Interviewer: A histidine sits on a helix at this site, near strands bearing aliphatic side chains and loops rich in glycine. It belongs to 2,3,4,5-tetrahydropyridine-2,6-dicarboxylate N-acetyltransferase.

The target sequence is: MENKKDSIVICPGARVLGNVEFGSDVSIWFNAVVRGDIESITIGNNSNVQDNCVIHCSNDFPVVIKDNVSIGHGAIIHGCTLEDNVLIGMNATVLNGAHISKNSIVGAGAVVSEGKEFPEGSLILGVPAKVVKQLSQEQIKHIQENADNYRELAKQYVEE

The starting minibinder, 64 residues long, is: GEEELREVVKMFRDVLVAVRMSLEEFKKRYGFESMTAEEVIRKYFIEGEDDEPLLKFLINGPNQ

Predicted starting complex, target first:
């Protein structure tokens, strides 16, 4: 793993262990647990894992998090794939084999069942989670802006 | 249709539970006090209005 000026930020209380690969400008926030001990975990560029999140995997279900992904406070990301420019609402749960397509939002508290896939640009809510509507271009831009804002915020916690 | 409306109302209530907010608090905070829950859902979720404060609410609840 490379240590650069715009590199990985791991906040106090966070635990990162096992086979975890990071892109550039990734931030892991307070008390999050990222545990790649069963399968690998990949977290792409400009992605953030917010306070108290759990990222874990199962046999045959690695976690693949692509670029510009924001994972809200307390979310559980378990053995699934999050494509580019995805926003996971606080306390949401995404289960083994689920695939959240690019430019999508999973609402707060939603539970995405095992193996579920959704079209690109979806607003996904509820327990169990379902597509409510397609996001507008403005809403898709807000996902990117949120990721960029977290990258900037994380700079205050960079250790030299 | 009516079934879709009921489903979206349920999904929205799941969000309210997740963010620990009552429907009445939501209506007061976002200016919907004069609307029924069904009217709010129809206007902002079914008819497709894109309101940034509402989108942020769906993700994080009231302000972080």
């Amino acid at each position: 793993m490379e240590n650069k000026k715009d590199s990985i930020v791991i906040c106090p209380g966070a635990r990162v262990l096992g086979n975890v690969e990071f892109g550039s400008d990734v931030s892991i926030w307070f008390n999050a647990v990222v545990r790649g001990d069963i399968e690998s975990i990949t977290i792409g560029n400009n992605s953030n894992v917010q306070d108290n999140c759990v990222i874990h995997c199962s046999n045959d279900f690695p976690v693949v998090i692509k670029d510009n992904v924001s994972i809200g406070h307390g979310a559980i990301i378990h053995g699934c794939t999050l494509e580019d420019n995805v926003l996971i609402g606080m306390n949401a749960t995404v289960l083994n084999g689920a695939h959240i397509s690019k430019n999508s939002i999973v609402g707060a508290g939603a539970v995405v069942s095992e193996g579920k896939e959704f079209p690109e640009g979806s607003l996904i809510l509820g327990v169990p989670a379902k597509v409510v509507k397609q996001l507008s271009q403005e809403q898709i831009k807000h996902i990117q802006e949120n990721a960029d804002n977290y990258r900037e915020l994380a700079k205050q916690y960079v250790e030299e | 249709g009516e079934e879709e409306l009921r489903e979206v109302v349920k999904m929205f209530r799941d969000v309210l539970v997740a963010v620990r907010m009552s429907l009445e608090e939501f209506k007061k905070r976002y200016g919907f006090e004069s609307m029924t829950a069904e009217e709010v859902i129809r206007k902002y979720f079914i008819e497709g209005e894109d309101d940034e404060p509402l989108l942020k609410f769906l993700i994080n609840g009231p302000n972080q």

What kind of evidence is there about its variants?

Designer: Every structure and outcome here is a computed prediction, untested by experiment. Each variant is compared with the parent sequence, meaning the best design up to that point.

Interviewer: What does L55A do, in the binder's fourth helix?

Designer: The starting design has no reliable placement on the target, so L55 has no assignable contacts. The variant is expected to be a weaker binder. Its placement is also uncertain, which leaves the loss without a structural explanation, and leucine stays.

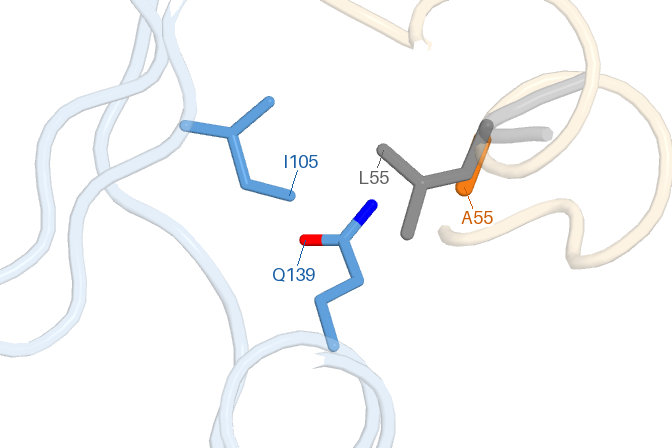
L55A near target I105 and Q139, with the old side chain in gray, the new one in orange and target residues in blue. Here and below, any dashes link polar atoms that lie close in one sampled model; the discussion ignores those that don't recur across predictions.

Interviewer: And E52T, in the same helix?

Designer: The partners of E52 are equally uncertain. Predicted binding is about the same, and the threonine makes no consistent contact with the target. The parent sequence stands.

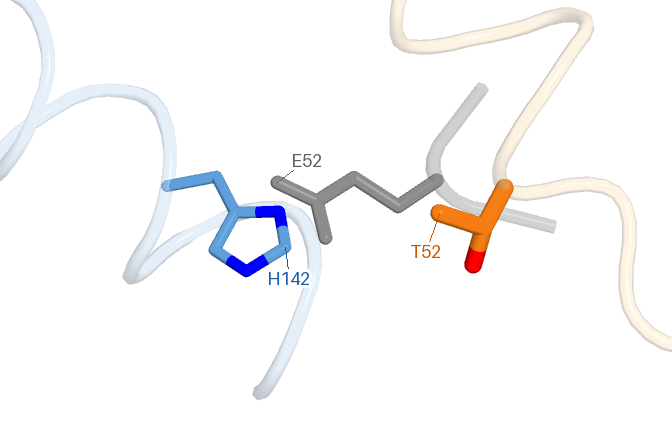
E52T, shown with target H142.

Interviewer: What about D14Y, in the first helix?

Designer: Again, the old residue's contacts cannot be read. By the model, this variant is about as likely to bind as the start. It still has no settled position on the target, and aspartate is retained.

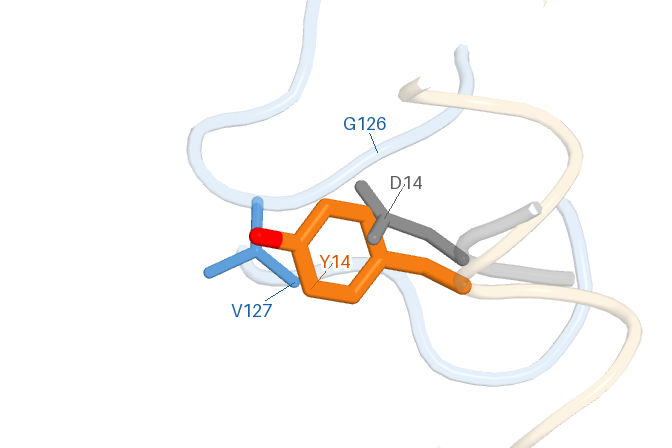
D14Y, shown with target G126 and V127.

Interviewer: How does N60Y fare, in the fourth helix?

Designer: N60 has no dependable contacts to compare against. The substitution is predicted to boost binding greatly. The tyrosine hydrogen-bonds to target N146, and its longer, more rigid side chain may anchor the binder by reaching a partner that asparagine cannot. N60Y enters the parent sequence.

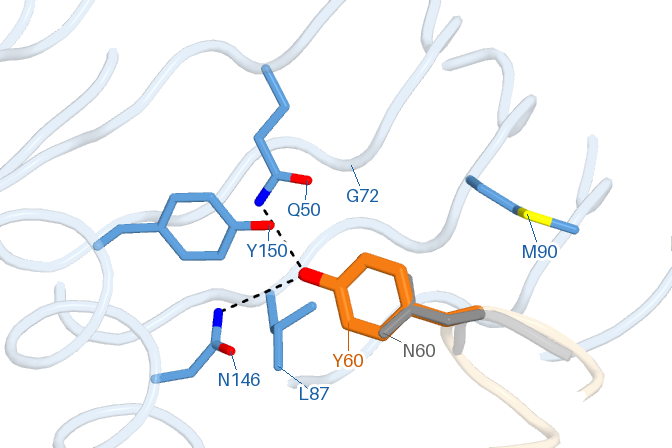
N60Y among target Q50, G72, L87, M90, N146 and Y150.

Interviewer: What happens with D50L?

Designer: D50, in a binder loop, hydrogen-bonds to target S136 and rests against Q139. Leucine leaves predicted binding essentially unchanged. It makes a backbone hydrogen bond to target Q139, while binder F45 and G48 replace Y44 in backbone bonding to target K133. Binder F45 loses contact with target L123, as does binder L55 with target H142. The gains and losses may cancel, and D50 stays.

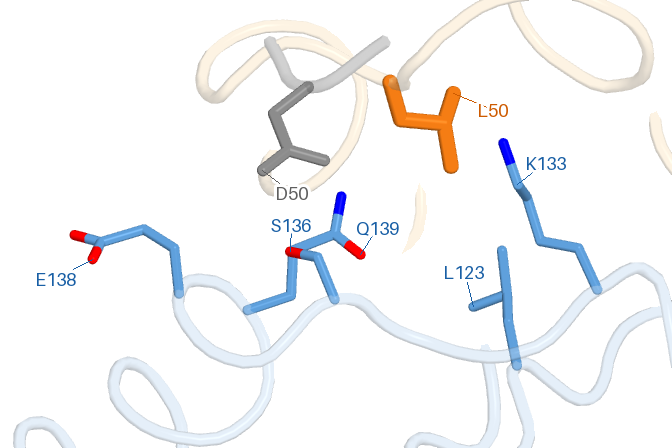
D50L with target L123, K133, S136, E138 and Q139.

Interviewer: And R42Q, in the third helix?

Designer: R42 has no lasting contact with the target. The variant is less likely to bind, by the model. Glutamine makes no such contact either, so the interface does not explain the result. Arginine remains.

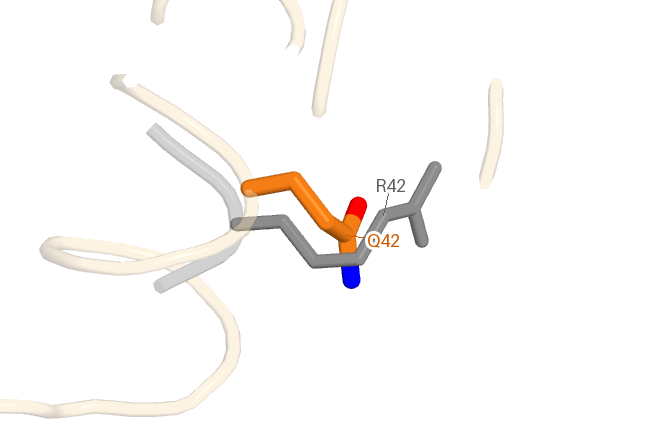
R42Q, with no target residue close enough to draw.

Interviewer: What does Y60A do?

Designer: It removes the tyrosine that hydrogen-bonds to target N146, and it is predicted to impair binding severely. Alanine only grazes target M90 and A108, although binder A18 gains contact with A108. Since both asparagine and alanine fare far worse than tyrosine, this position probably needs the ring's reach and its polar tip. Y60 is kept.

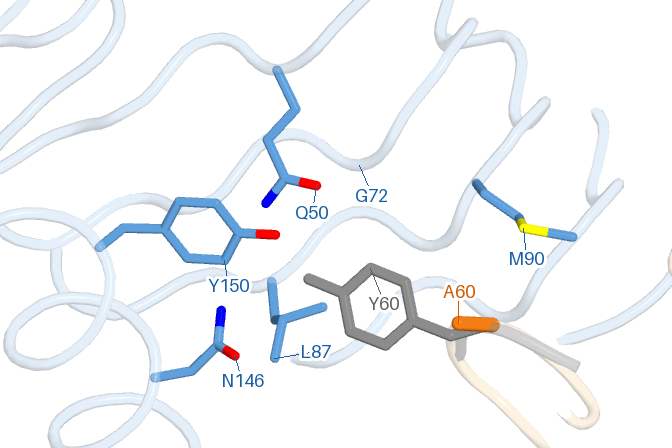
Y60A among target Q50, G72, L87, M90, N146 and Y150.

Interviewer: How about V15F, back in the first helix?

Designer: V15 sits against L125 on a target strand. The variant is expected to be a much weaker binder. Phenylalanine meets target A108 instead, binder V8 leaves target V132, and binder D14 loses its hold on target G126 and V127. The ring is probably too bulky for the space and displaces the helix, so valine stays.

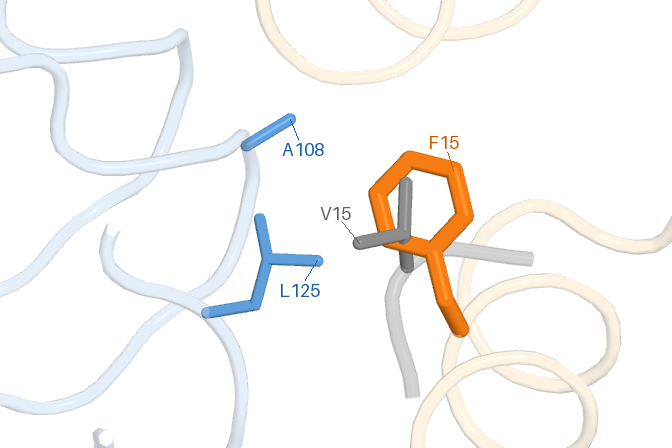
V15F with target A108 and L125.

Interviewer: And V19A, a turn further along?

Designer: V19 touches M90 in a target loop. This substitution is predicted to diminish binding and is not carried forward. Alanine has no steady partner on the target, suggesting that valine's extra methyl groups are needed to reach the methionine and bury nonpolar surface.

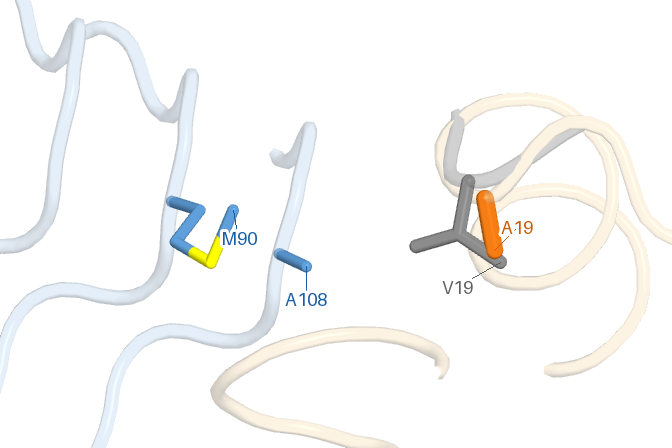
V19A with target M90 and A108.

Interviewer: What comes of F45L, in the third helix?

Designer: F45 lies against target L123 and K133. The variant is expected to bind about as well as the parent sequence. Leucine contacts target V132, while binder V15 loses target L125 and binder Y44 loses its backbone hydrogen bond to target K133. Another sizeable hydrophobic side chain can apparently serve on these strands, but F45 remains.

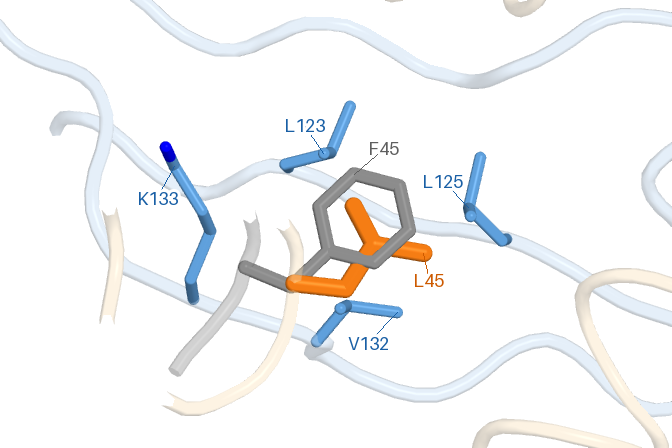
F45L with target L123, L125, V132 and K133.

Interviewer: What does D14Y do now that the parent sequence carries Y60?

Designer: Here D14 rests on target G126 and hydrogen-bonds to the backbone of V127. Predicted binding holds level. Tyrosine preserves both interactions and also leans on V127, so this loop seems to accept quite different side chains that offer a hydrogen bond. Aspartate is kept.

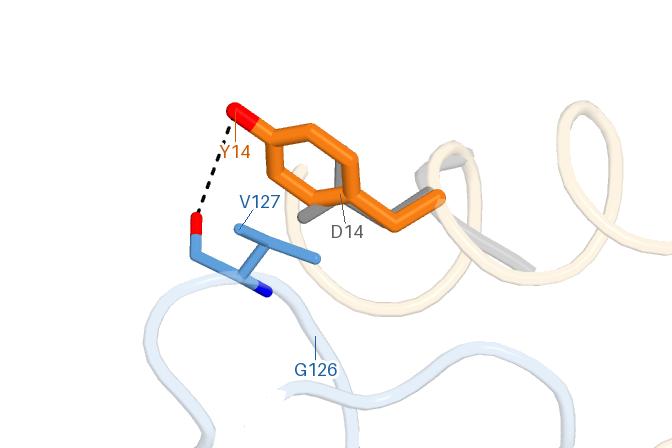
D14Y beside target G126 and V127.

Interviewer: And M11A, in the same helix?

Designer: M11 contacts target L125, K130 and V132. The substitution is predicted to improve binding. Alanine keeps only the L125 contact, but binder L58 now also reaches L125, and binder Y60 gains a hydrogen bond to the target histidine, H142. Removing methionine may let the fourth helix settle more favorably. M11A joins N60Y in the parent sequence.

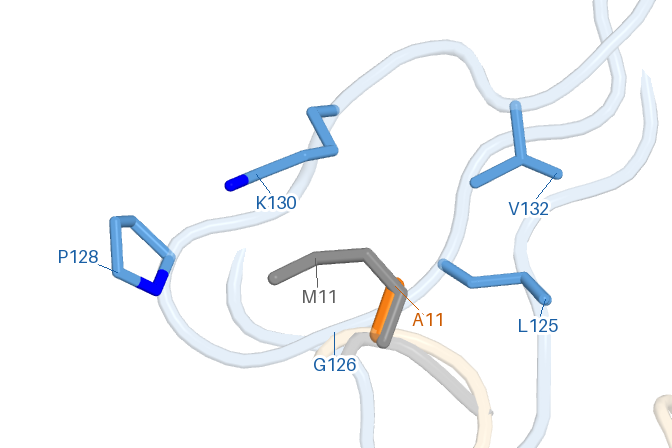
M11A with target L125, G126, P128, K130 and V132.

Interviewer: What about A11Q at that position?

Designer: A11 touches just target L125. By the model, the variant is neither more nor less likely to bind. Glutamine hydrogen-bonds to the backbone of target L125 and P128 and contacts L125, K130 and V132, while binder Y44 loses its backbone bond to target K133. Small size alone therefore cannot explain alanine's advantage over methionine. Glutamine's polar bonds may offset the cost of fitting a longer chain. Alanine stays.

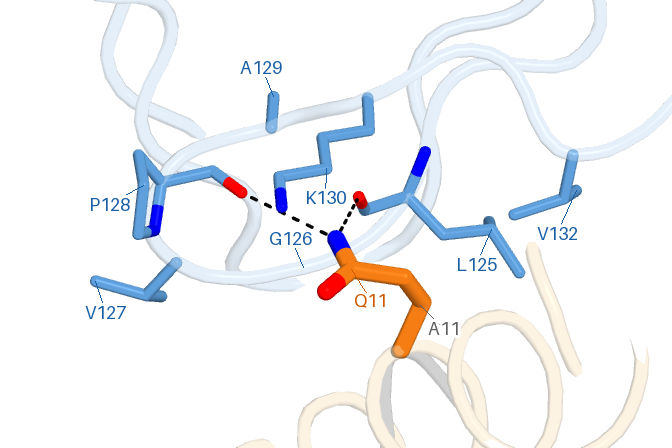
A11Q with target L125, G126, V127, P128, A129, K130 and V132.

Interviewer: How does V40I fare, in the third helix?

Designer: V40 makes no persistent contact with the target. The variant is expected to be a stronger binder. Isoleucine makes none either, and the backbone bond from binder Y44 to target K133 disappears, so the contacts do not account for the gain. Better packing within the binder is one possibility. V40I is carried forward.

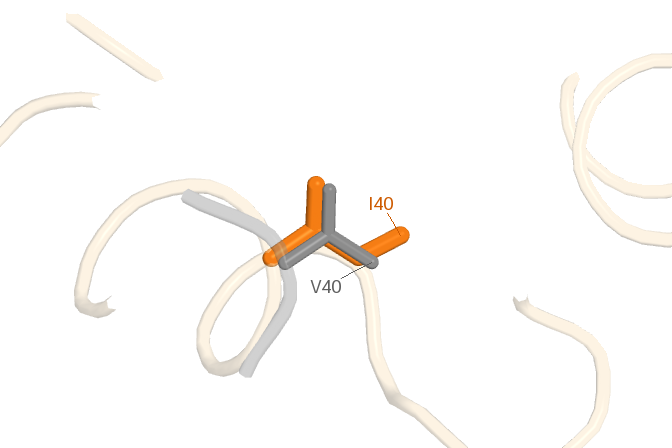
V40I, with no target residue near enough to show.

Interviewer: And R42Q on this parent sequence?

Designer: R42 still lacks a regular partner on the target. This time predicted binding is about the same, and glutamine likewise finds no partner. The earlier penalty seems to depend on the surrounding sequence, though M11A and V40I both separate the two backgrounds, so neither can be singled out. R42 is retained.

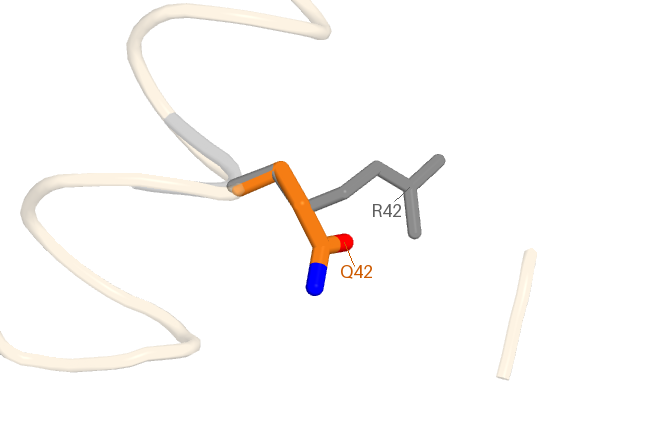
R42Q, with no target residue within drawing distance.

Interviewer: What does L55V do?

Designer: L55 nestles against target I105, Q139 and H142. The substitution is predicted to diminish binding sharply. Valine only brushes I105 and Q139 and loses H142. Binder Y44 and F45 gain contacts with target K133, and binder D50 gains a hydrogen bond to target Q139, but these do not compensate. Leucine's length is probably needed to span the target's strand and helix, which also fits the loss with alanine. Leucine stays.

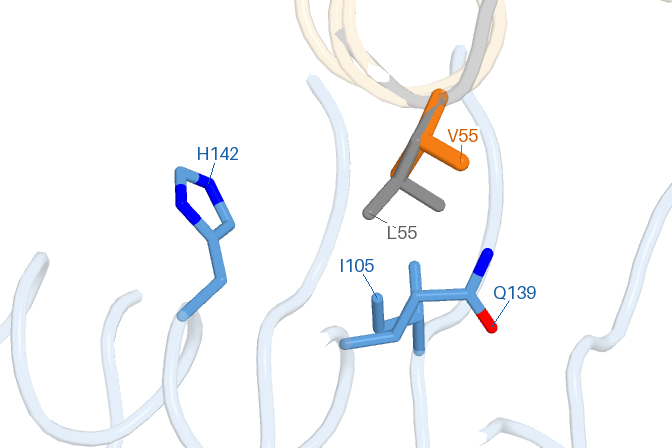
L55V with target I105, Q139 and H142.

Interviewer: And V8Y, in the first helix?

Designer: V8 rests against target V132. The model predicts no appreciable change in binding. Tyrosine keeps that contact, which suggests there is room for a ring but little to gain from it. Valine remains.

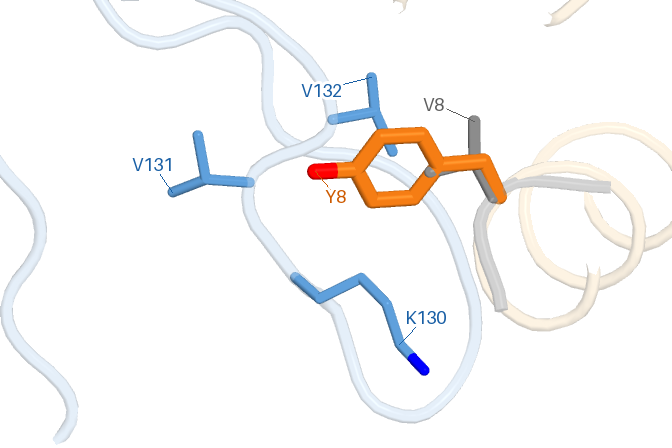
V8Y with target K130, V131 and V132.

Interviewer: Which design comes out best overall?

Designer: The one carrying M11A/V40I/N60Y. It is expected to be a far stronger binder than the start, and its interface is modelled with confidence.

Its sequence is: GEEELREVVKAFRDVLVAVRMSLEEFKKRYGFESMTAEEIIRKYFIEGEDDEPLLKFLIYGPNQ

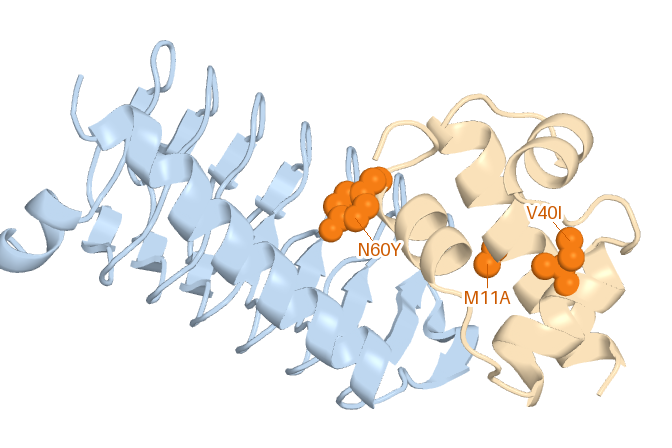
The whole final complex, with the target in pale blue, the binder in pale orange and the side chains that differ from the start as orange spheres.

Interviewer: So what does this target want from a binder?

Designer: The predictions favor a fourth helix with tyrosine at 60, hydrogen-bonding to target H142 and N146, and leucine at 55, reaching target I105, Q139 and H142. Between them, binder L58 and I59 form backbone-to-backbone hydrogen bonds with target A108 and M90, respectively, though no variant probes those positions.

Along the first helix, they favor compact nonpolar side chains, with valine at 15 against target L125 and valine at 19 against target M90. Position 11 does well with alanine or glutamine, and position 14 with aspartate or tyrosine bonding to the backbone of target V127. In the third helix, phenylalanine or leucine at 45 covers the target's hydrophobic strands, and isoleucine is preferred to valine at 40 despite having no steady partner on the target. Binder positions 8 and 50 tolerate the alternatives tried.

The predictions argue against shortening binder residues 19, 55 or 60, placing a bulky ring at 15, or keeping methionine at 11. Glutamine at 42 is neutral at best, so they favor leaving arginine there.